Side-chain changes in a minibinder against a SpoVG family protein

The starting design is a 94-residue minibinder that lays its second and third helices, and the loop between them, across the strands and an adjoining loop of a SpoVG family protein from unclassified Candidatus Peregrinibacteria. All structures, gains, losses and neutral effects described here are computational estimates, not measurements.

Target sequence: MTDFQISDVRIIPVHPNGGLVAFASCIINRKLYLSSIAIHKKLDGSGLRLTYPTKKGSGKDFTIFHPLEPSLSKTMEEAVFAEYQRLYD

Starting design: SRAAEEIAKALKSLSPFEQARHIDFIVMGIIAAKASEDPEETIRIAADRIITELLEDSGKKLDKKELVEFLRKAFKEYGDDPEAFFEFLQELVS

Backbone model:
């Protein structure tokens, strides 16, 4: 069984700019450090979502990293949102 | 500056891995300020977060006023070049 462990979530909130409310960092499986993950409030008020850092390319933006598996994406969201809500809700 | 000296002191007490994580967290504060509708408020909040995390890991408490001023200057100089700020902080602790 390949479970993803998300740990050491750290948050810096921003003064809201559109839906953007914070940046986060975390560690996956105690081996991979990811940073500059953006936390957004959804426009309809239904919750939070993550976006991943991008770099400008020719004519469009590309993510520097993002989860490919929905299970990893969900696990990262759960961990990051829990920490954000603990600190700011 | 005094804040730079105190940051270096706190970071030198940490493992290389934790040094890099805290350096990145400080740089993320500038990225957050750049993205914020109120960069000055975000700098003050980032200073609090940086102080809390460094105190927890290093046992050293940074002065908030001095850290805010340091971050304000860093935002002005490095707001568009977070990689250069990362390198500056690495050099500070080497």
């Amino acid at each position: 069984m390949t479970d993803f462990q998300i740990s050491d979530v750290r948050i810096i909130p921003v003064h809201p700019n559109g839906g953007l409310v914070a940046f986060a960092s975390c560690i996956i499986n105690r081996k991979l450090y990811l940073s500059s993950i953006a936390i957004h409030k959804k426009l309809d008020g239904s919750g939070l979502r993550l976006t991943y850092p991008t770099k400008k390319g020719s004519g469009k933006d590309f993510t520097i990293f993002h989860p490919l598996e929905p299970s990893l994406s969900k696990t990262m969201e759960e961990a990051v949102f829990a920490e954000y809500q603990r600190l700011y809700d | 500056s005094r804040a730079a000296e105190e940051i270096a002191k706190a970071l030198k007490s940490l493992s290389p891995f934790e040094q890099a994580r805290h350096i990145d967290f400080i740089v993320m504060g500038i990225i957050a300020a750049k993205a914020s509708e109120d960069p000055e408020e975000t700098i003050r909040i980032a200073a609090d977060r940086i102080i809390t995390e460094l105190l927890e890991d290093s046992g050293k408490k940074l002065d908030k006023k001095e850290l805010v001023e340091f971050l304000r200057k860093a935002f002005k100089e490095y707001g568009d070049d977070p990689e250069a700020f990362f390198e500056f902080l690495q050099e500070l602790v080497s």

Target residues are marked as such throughout, and all others belong to the binder. On helix 2, F25, M28, I31 and A32 cover a hydrophobic patch around target I12 and F23. Residues 36 to 42 meet the loop bearing target H15, while E53 and D57 form salt bridges with target R10.

1. R21→L + E53→G. R21, on helix 2, pairs with target D8 and lies against target I27 and Y33; E53, on helix 3, pairs with target R10. The variant is predicted to perform worse than the running best, here the starting design. L21 keeps only target I27 and Y33, and G53 makes no lasting contact. Removing charges from this polar region may be the cost, though the two changes cannot be separated.

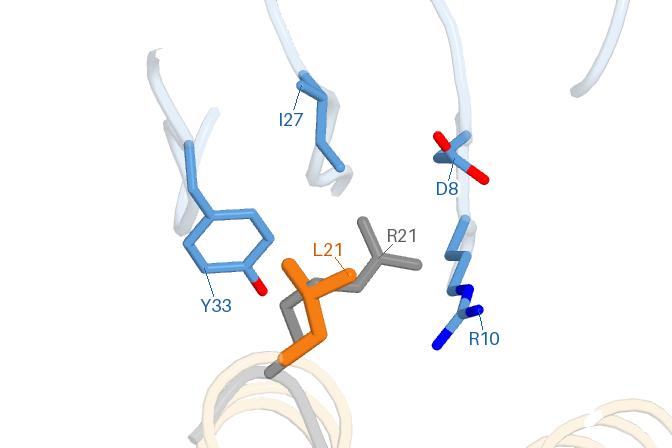
R21→L, with the old side chain in gray, the new one in orange, and target D8, R10, I27 and Y33 in blue. Each close-up shows one of several predicted models, with close polar atoms joined by dashes; the text counts only contacts that most of the models share.

2. F25→V + E37→D. F25 covers target R10, I11 and I12, while loop residue E37 touches target H15 and N17 and shares a backbone hydrogen bond with the histidine. The computed verdict is a large loss. V25 reaches only target I12, whereas D37 still meets both loop partners. Valine is probably too small to cover the strand as the ring does.

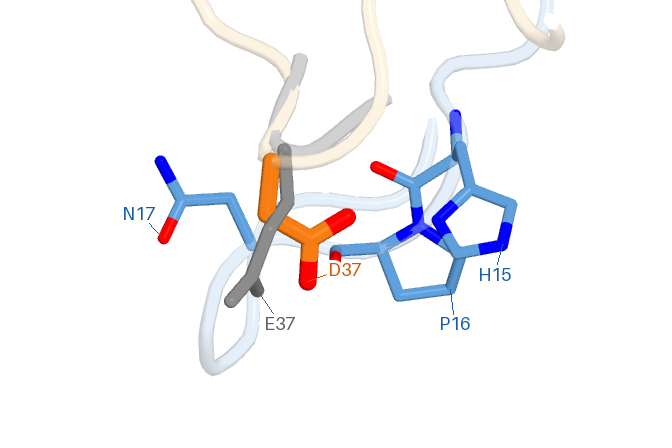
E37→D beside target H15, P16 and N17.

3. R21→F. The arginine contacts target D8, I27 and Y33, close to the like charge of target R10. The variant is modelled as a worse binder than the running best. F21 touches all four, but its own position has no salt bridge, and D57 loses the one to target R10. A rigid ring seems to suit this partly charged surface less than a flexible, polar chain.

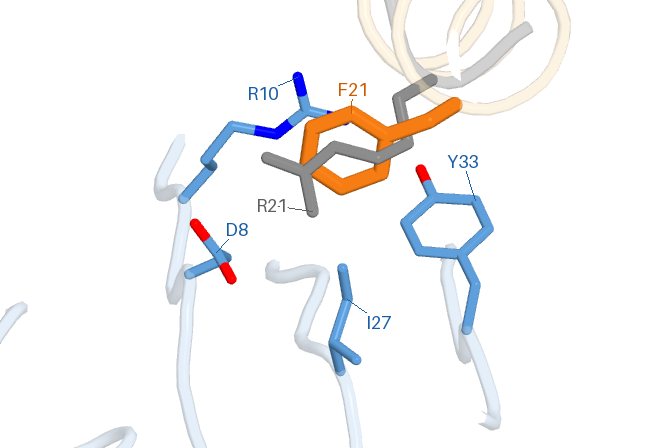
R21→F among target D8, R10, I27 and Y33.

4. H22→N + K61→P. H22, on helix 2, only grazes target R10, and loop residue K61 has no consistent target contact. The variant is predicted to perform better than the running best, and both changes are carried forward. N22 hydrogen-bonds to target R10, F17 gains contact with target Y33, and P61 stays out of the interface. The amide may be a better partner for arginine, or proline may stiffen its loop; neither effect is isolated.

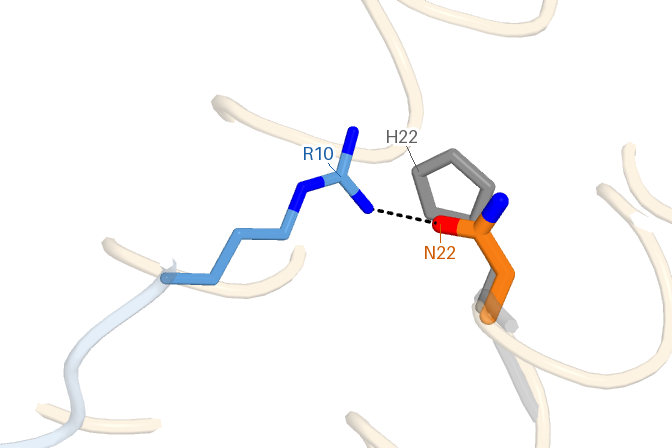
H22→N next to target R10.

5. T42→L + E53→W. On helix 3, T42 rests on target V14 and hydrogen-bonds to the backbone of target H15, while E53 pairs with target R10. The predicted verdict is a large loss. Both replacements keep their packing but give up the polar interactions, and the hydrogen bonds from N22 and S36 also disappear. Hydrophobic bulk appears to be a poor substitute at one or both sites.

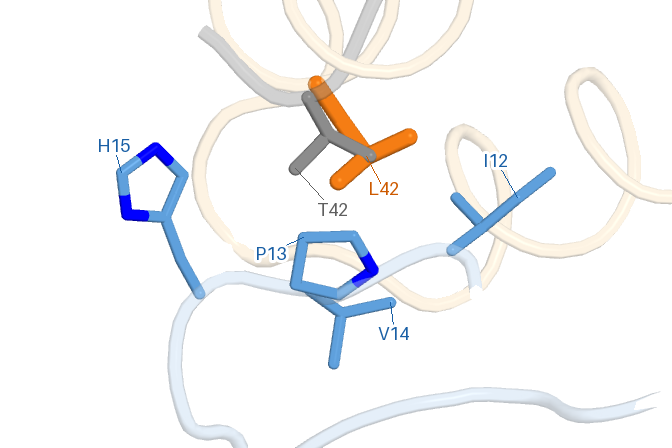
T42→L beside target I12, P13, V14 and H15.

6. I31→R + R49→Y. I31 leans on target F23, and R49, on helix 3, hydrogen-bonds to the backbone of target I11. The variant is expected to bind worse than the running best. R31 bonds to target S36 instead, and Y49 lies against target P13. These new contacts apparently do not repay the lost hydrophobic cover and backbone bond.

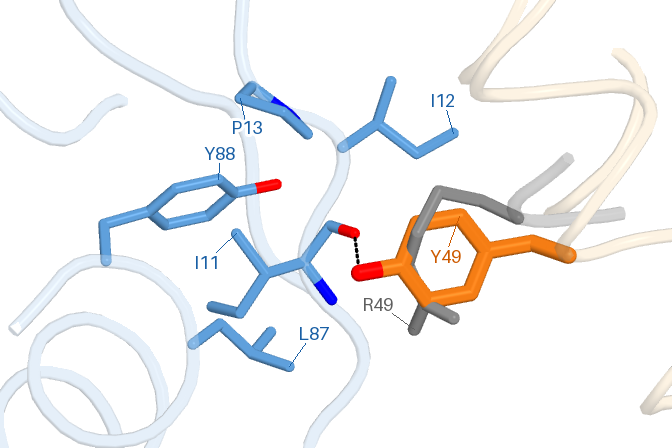
R49→Y with target I11, I12, P13, L87 and Y88.

7. S36→Y + D38→L. In the binder's loop, S36 hydrogen-bonds to the backbone of target H15, and D38 rests against that residue. The variant is predicted to perform far worse than the running best. Y36 reaches target L20 and F23, L38 meets target V14, and I31 and A35 lose touch with target F23. The tyrosine may compete with helix 2 for that ring.

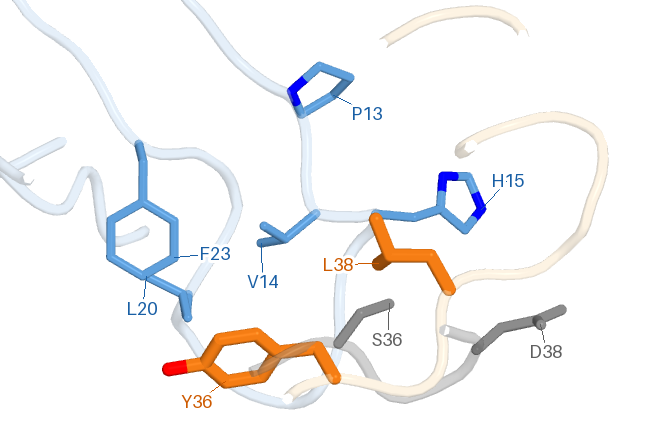
S36→Y + D38→L near target V14, H15, L20 and F23.

8. D24→T. D24, on helix 2, hydrogen-bonds to target Y33 and S35. The computed verdict is a large loss. T24 still touches the tyrosine but makes neither bond. Since this change comes alone, it suggests that a carboxylate placed to accept bonds from both hydroxyls is an important anchor.

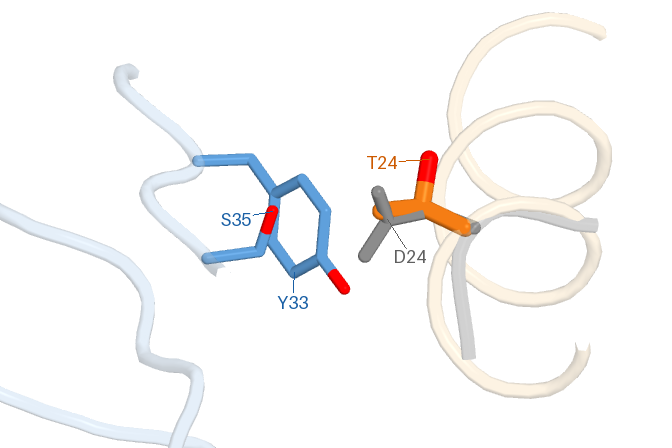
D24→T facing target Y33 and S35.

9. A32→W. In the running best, the alanine's methyl group sits against target I12 and F23. The variant is modelled as a far worse binder. It cannot be placed reliably on the target, so no new contacts can be described. Most likely there is no room for an indole where helix and strands lie so close.

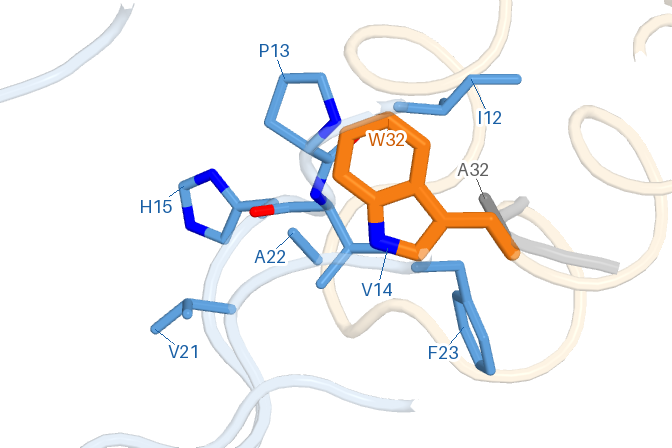
A32→W laid onto the earlier design's pose, near target I12, V14 and F23.

10. R21→G. R21 now pairs with target D8 and rests on target Y33. The variant is predicted to perform far worse than the running best. G21 makes only backbone hydrogen bonds, to target R10 and Y33, and F17 leaves the tyrosine. Glycine removes all side-chain packing and may also loosen helix 2, which could explain a heavier penalty than with phenylalanine.

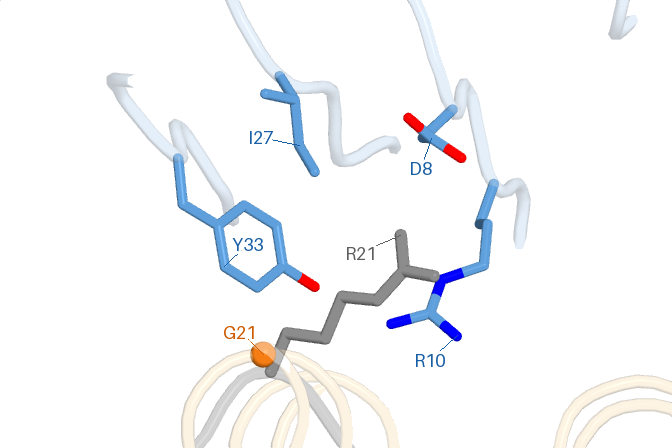
R21→G with target D8, R10, I27 and Y33.

11. F25→L + A32→I. F25 spans target R10 to I12, and A32 adjoins target I12 and F23. The predicted verdict is a large loss. No dependable arrangement of the complex emerges. Less cover at position 25 and crowding at position 32 would both fit the earlier designs, and either could be responsible.

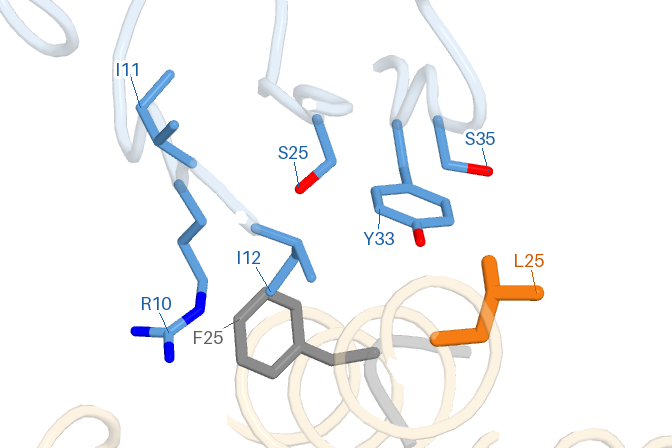
F25→L near target R10, I11, I12 and Y33.

12. P39→S. P39, at the start of helix 3, makes no sustained contact with the target. The variant is expected to bind about as well as the running best and is not carried forward. S39 likewise stays clear of the target, which probably explains the tolerance despite some shifted contacts elsewhere.

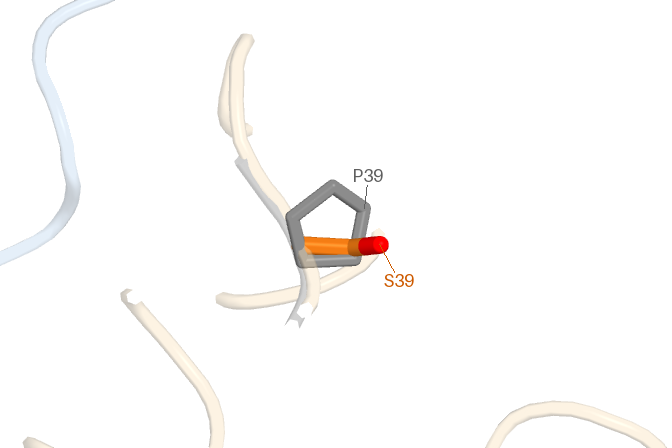
P39→S, with no target residue near enough to draw.

13. R21→K + M28→E. R21 pairs with target D8, while M28 lies over target I12, F23 and A24. The variant is predicted to perform far worse than the running best. K21 preserves the salt bridge, but E28 leaves the hydrophobic patch for target S35 and S36, hydrogen-bonding to the latter. Trading central nonpolar packing for a charge is the likelier cause.

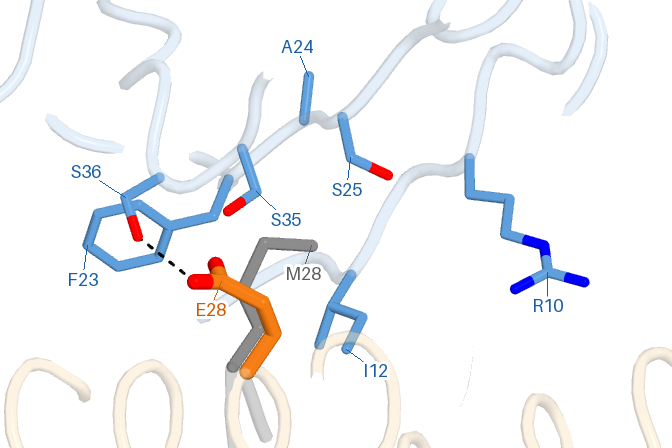
M28→E among target I12, F23, A24, S35 and S36.

14. S36→Q + D57→Y. Both are loop positions: S36 bonds to the backbone of target H15, and D57 pairs with target R10. The computed verdict is a loss. Q36 keeps its bond and adds contact with target V14, whereas Y57 finds no stable partner. The missing charge near target R10 may matter, as may the extra bulk at position 36.

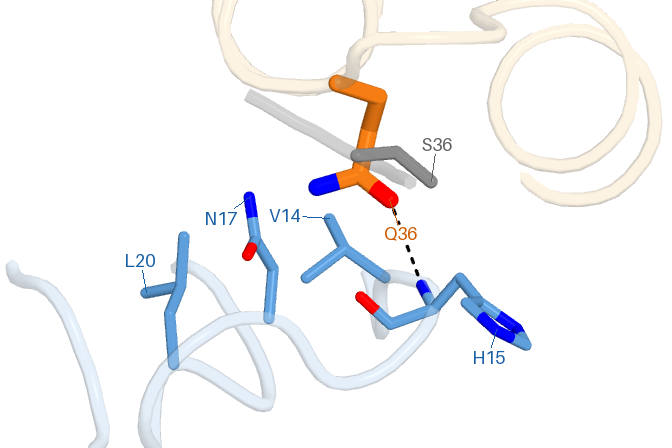
S36→Q beside target V14, H15, N17 and L20.

15. E37→M. E37 touches target H15 and N17, with a backbone-to-backbone hydrogen bond to the former. The variant is modelled as roughly as good a binder as the running best, which is retained. M37 reproduces these contacts, so they seem not to need the charge. The salt bridge from R21 to target D8 lapses without evident cost.

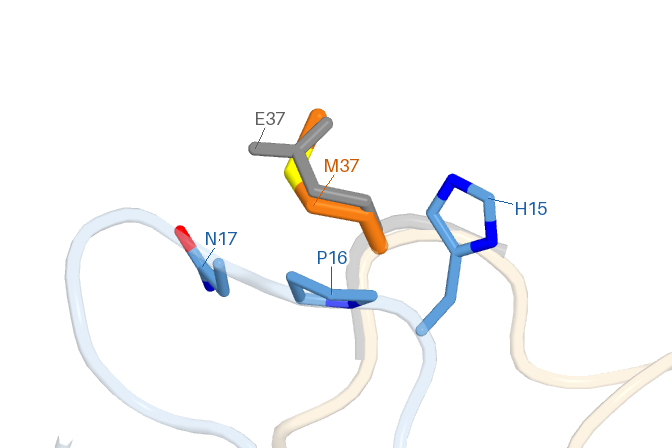
E37→M alongside target H15, P16 and N17.

16. A32→S + E41→D. A32 contacts target I12 and F23, and E41, on helix 3, hydrogen-bonds to target H15. The variant is predicted to perform far worse than the running best. S32 keeps only target I12, and the shorter D41 scarcely reaches the histidine. A hydroxyl in a nonpolar site and a lost hydrogen bond may both contribute.

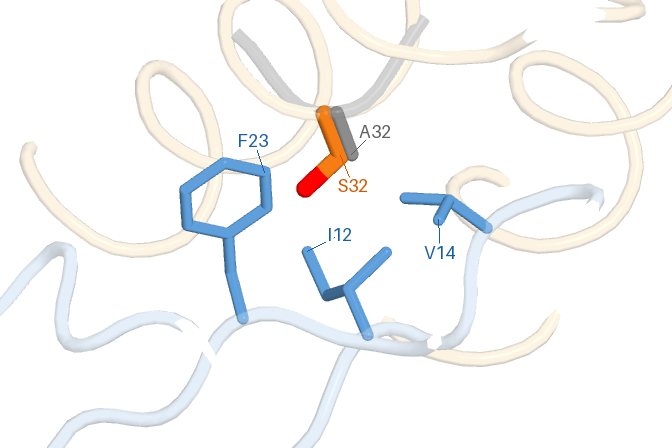
A32→S against target I12, V14 and F23.

17. R21→K + D24→E. R21 pairs with target D8, and D24 bonds to target Y33 and S35. The predicted verdict is a loss. K21 again holds the salt bridge, while E24 touches the tyrosine without forming either hydrogen bond. Together with design 8, this suggests that position 24 depends on aspartate's geometry and that charge alone is insufficient.

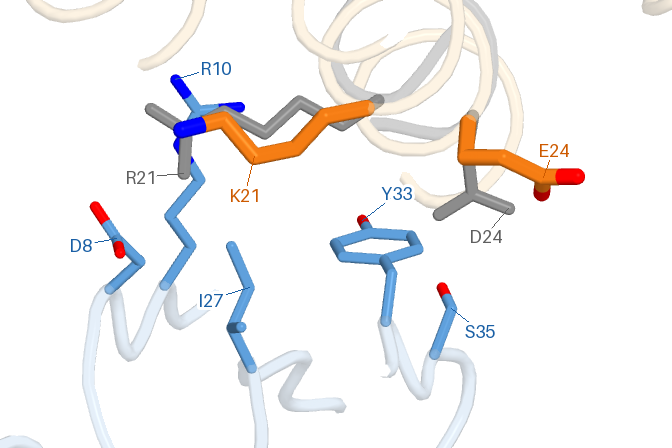
R21→K + D24→E with target D8, R10, I27, Y33 and S35.

18. I45→G. I45, on helix 3, presses against target P13. The variant is modelled as a better binder than the running best, and the change is carried forward. G45 hardly meets the proline, and R49 now lies against it. Removing the branched side chain may let helix 3 settle more favorably, but glycine usually destabilizes helices, and the contacts do not fully explain the gain.

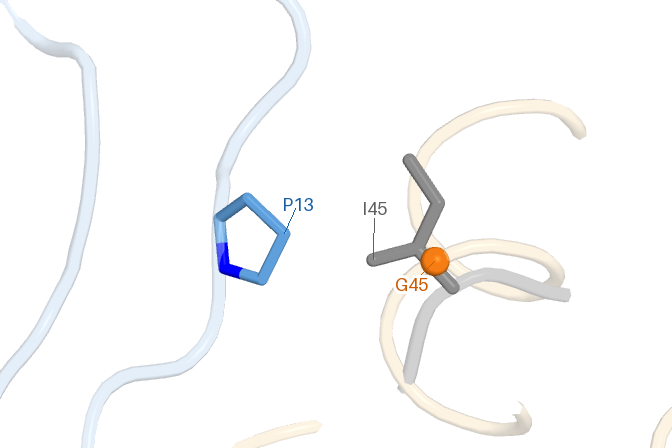
I45→G next to target P13.

19. R21→V + F25→E. R21 now rests on target I27 and Y33, with a backbone hydrogen bond to target R10; F25 covers target R10 and I12. The variant is predicted to perform far worse than the running best. Its position on the target is uncertain. Shortening residue 21 while putting a charge beside target I12 plausibly undermines the seating of helix 2.

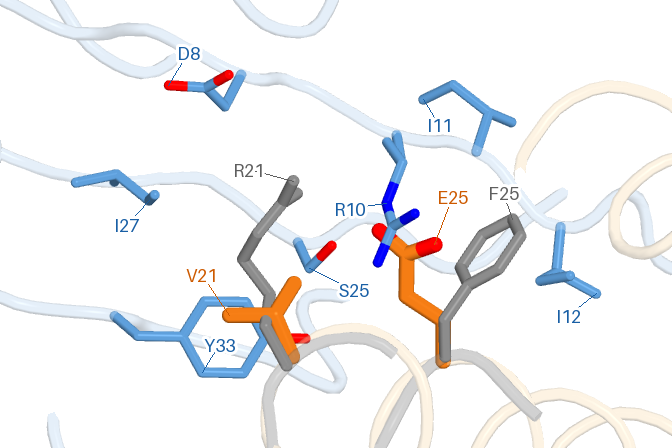
R21→V + F25→E laid onto the earlier design's pose, near target D8, R10, I12, I27 and Y33.

The best design overall is design 18, which carries H22→N + I45→G + K61→P. It is predicted to bind better than the starting design, and its interface is modelled with confidence.

Final design: SRAAEEIAKALKSLSPFEQARNIDFIVMGIIAAKASEDPEETIRGAADRIITELLEDSGKPLDKKELVEFLRKAFKEYGDDPEAFFEFLQELVS

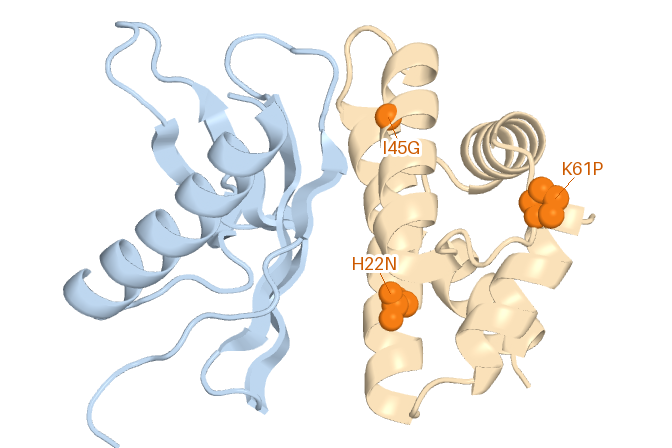
The final complex, with the target in pale blue, the binder in pale orange and the side chains that differ from the start as orange spheres.

The predictions favor a binder whose helix fits closely over target I12 and F23, with an aromatic ring at position 25, a flexible nonpolar chain at 28, a hydrophobic residue at 31 and a small alanine at 32. Around this core they favor precisely placed polar groups: aspartate at 24 for target Y33 and S35, arginine at 21 lying along target Y33, and partners such as N22 and E53 for target R10. S36, E41 and T42 hold target H15 by hydrogen bonds, and R49 does the same for the backbone of target I11. The evidence is most direct at positions 21, 24 and 32, where single changes were unfavorable; the other preferences are inferred from paired changes.

Positions 37 and 39 tolerate methionine and serine respectively, and glycine is favored over isoleucine at 45. The predictions argue against bulk at 32 and glycine at 21 and, less directly, against charges within the hydrophobic patch, smaller side chains at 25, and large nonpolar residues in place of the hydrogen-bonding groups around the rim.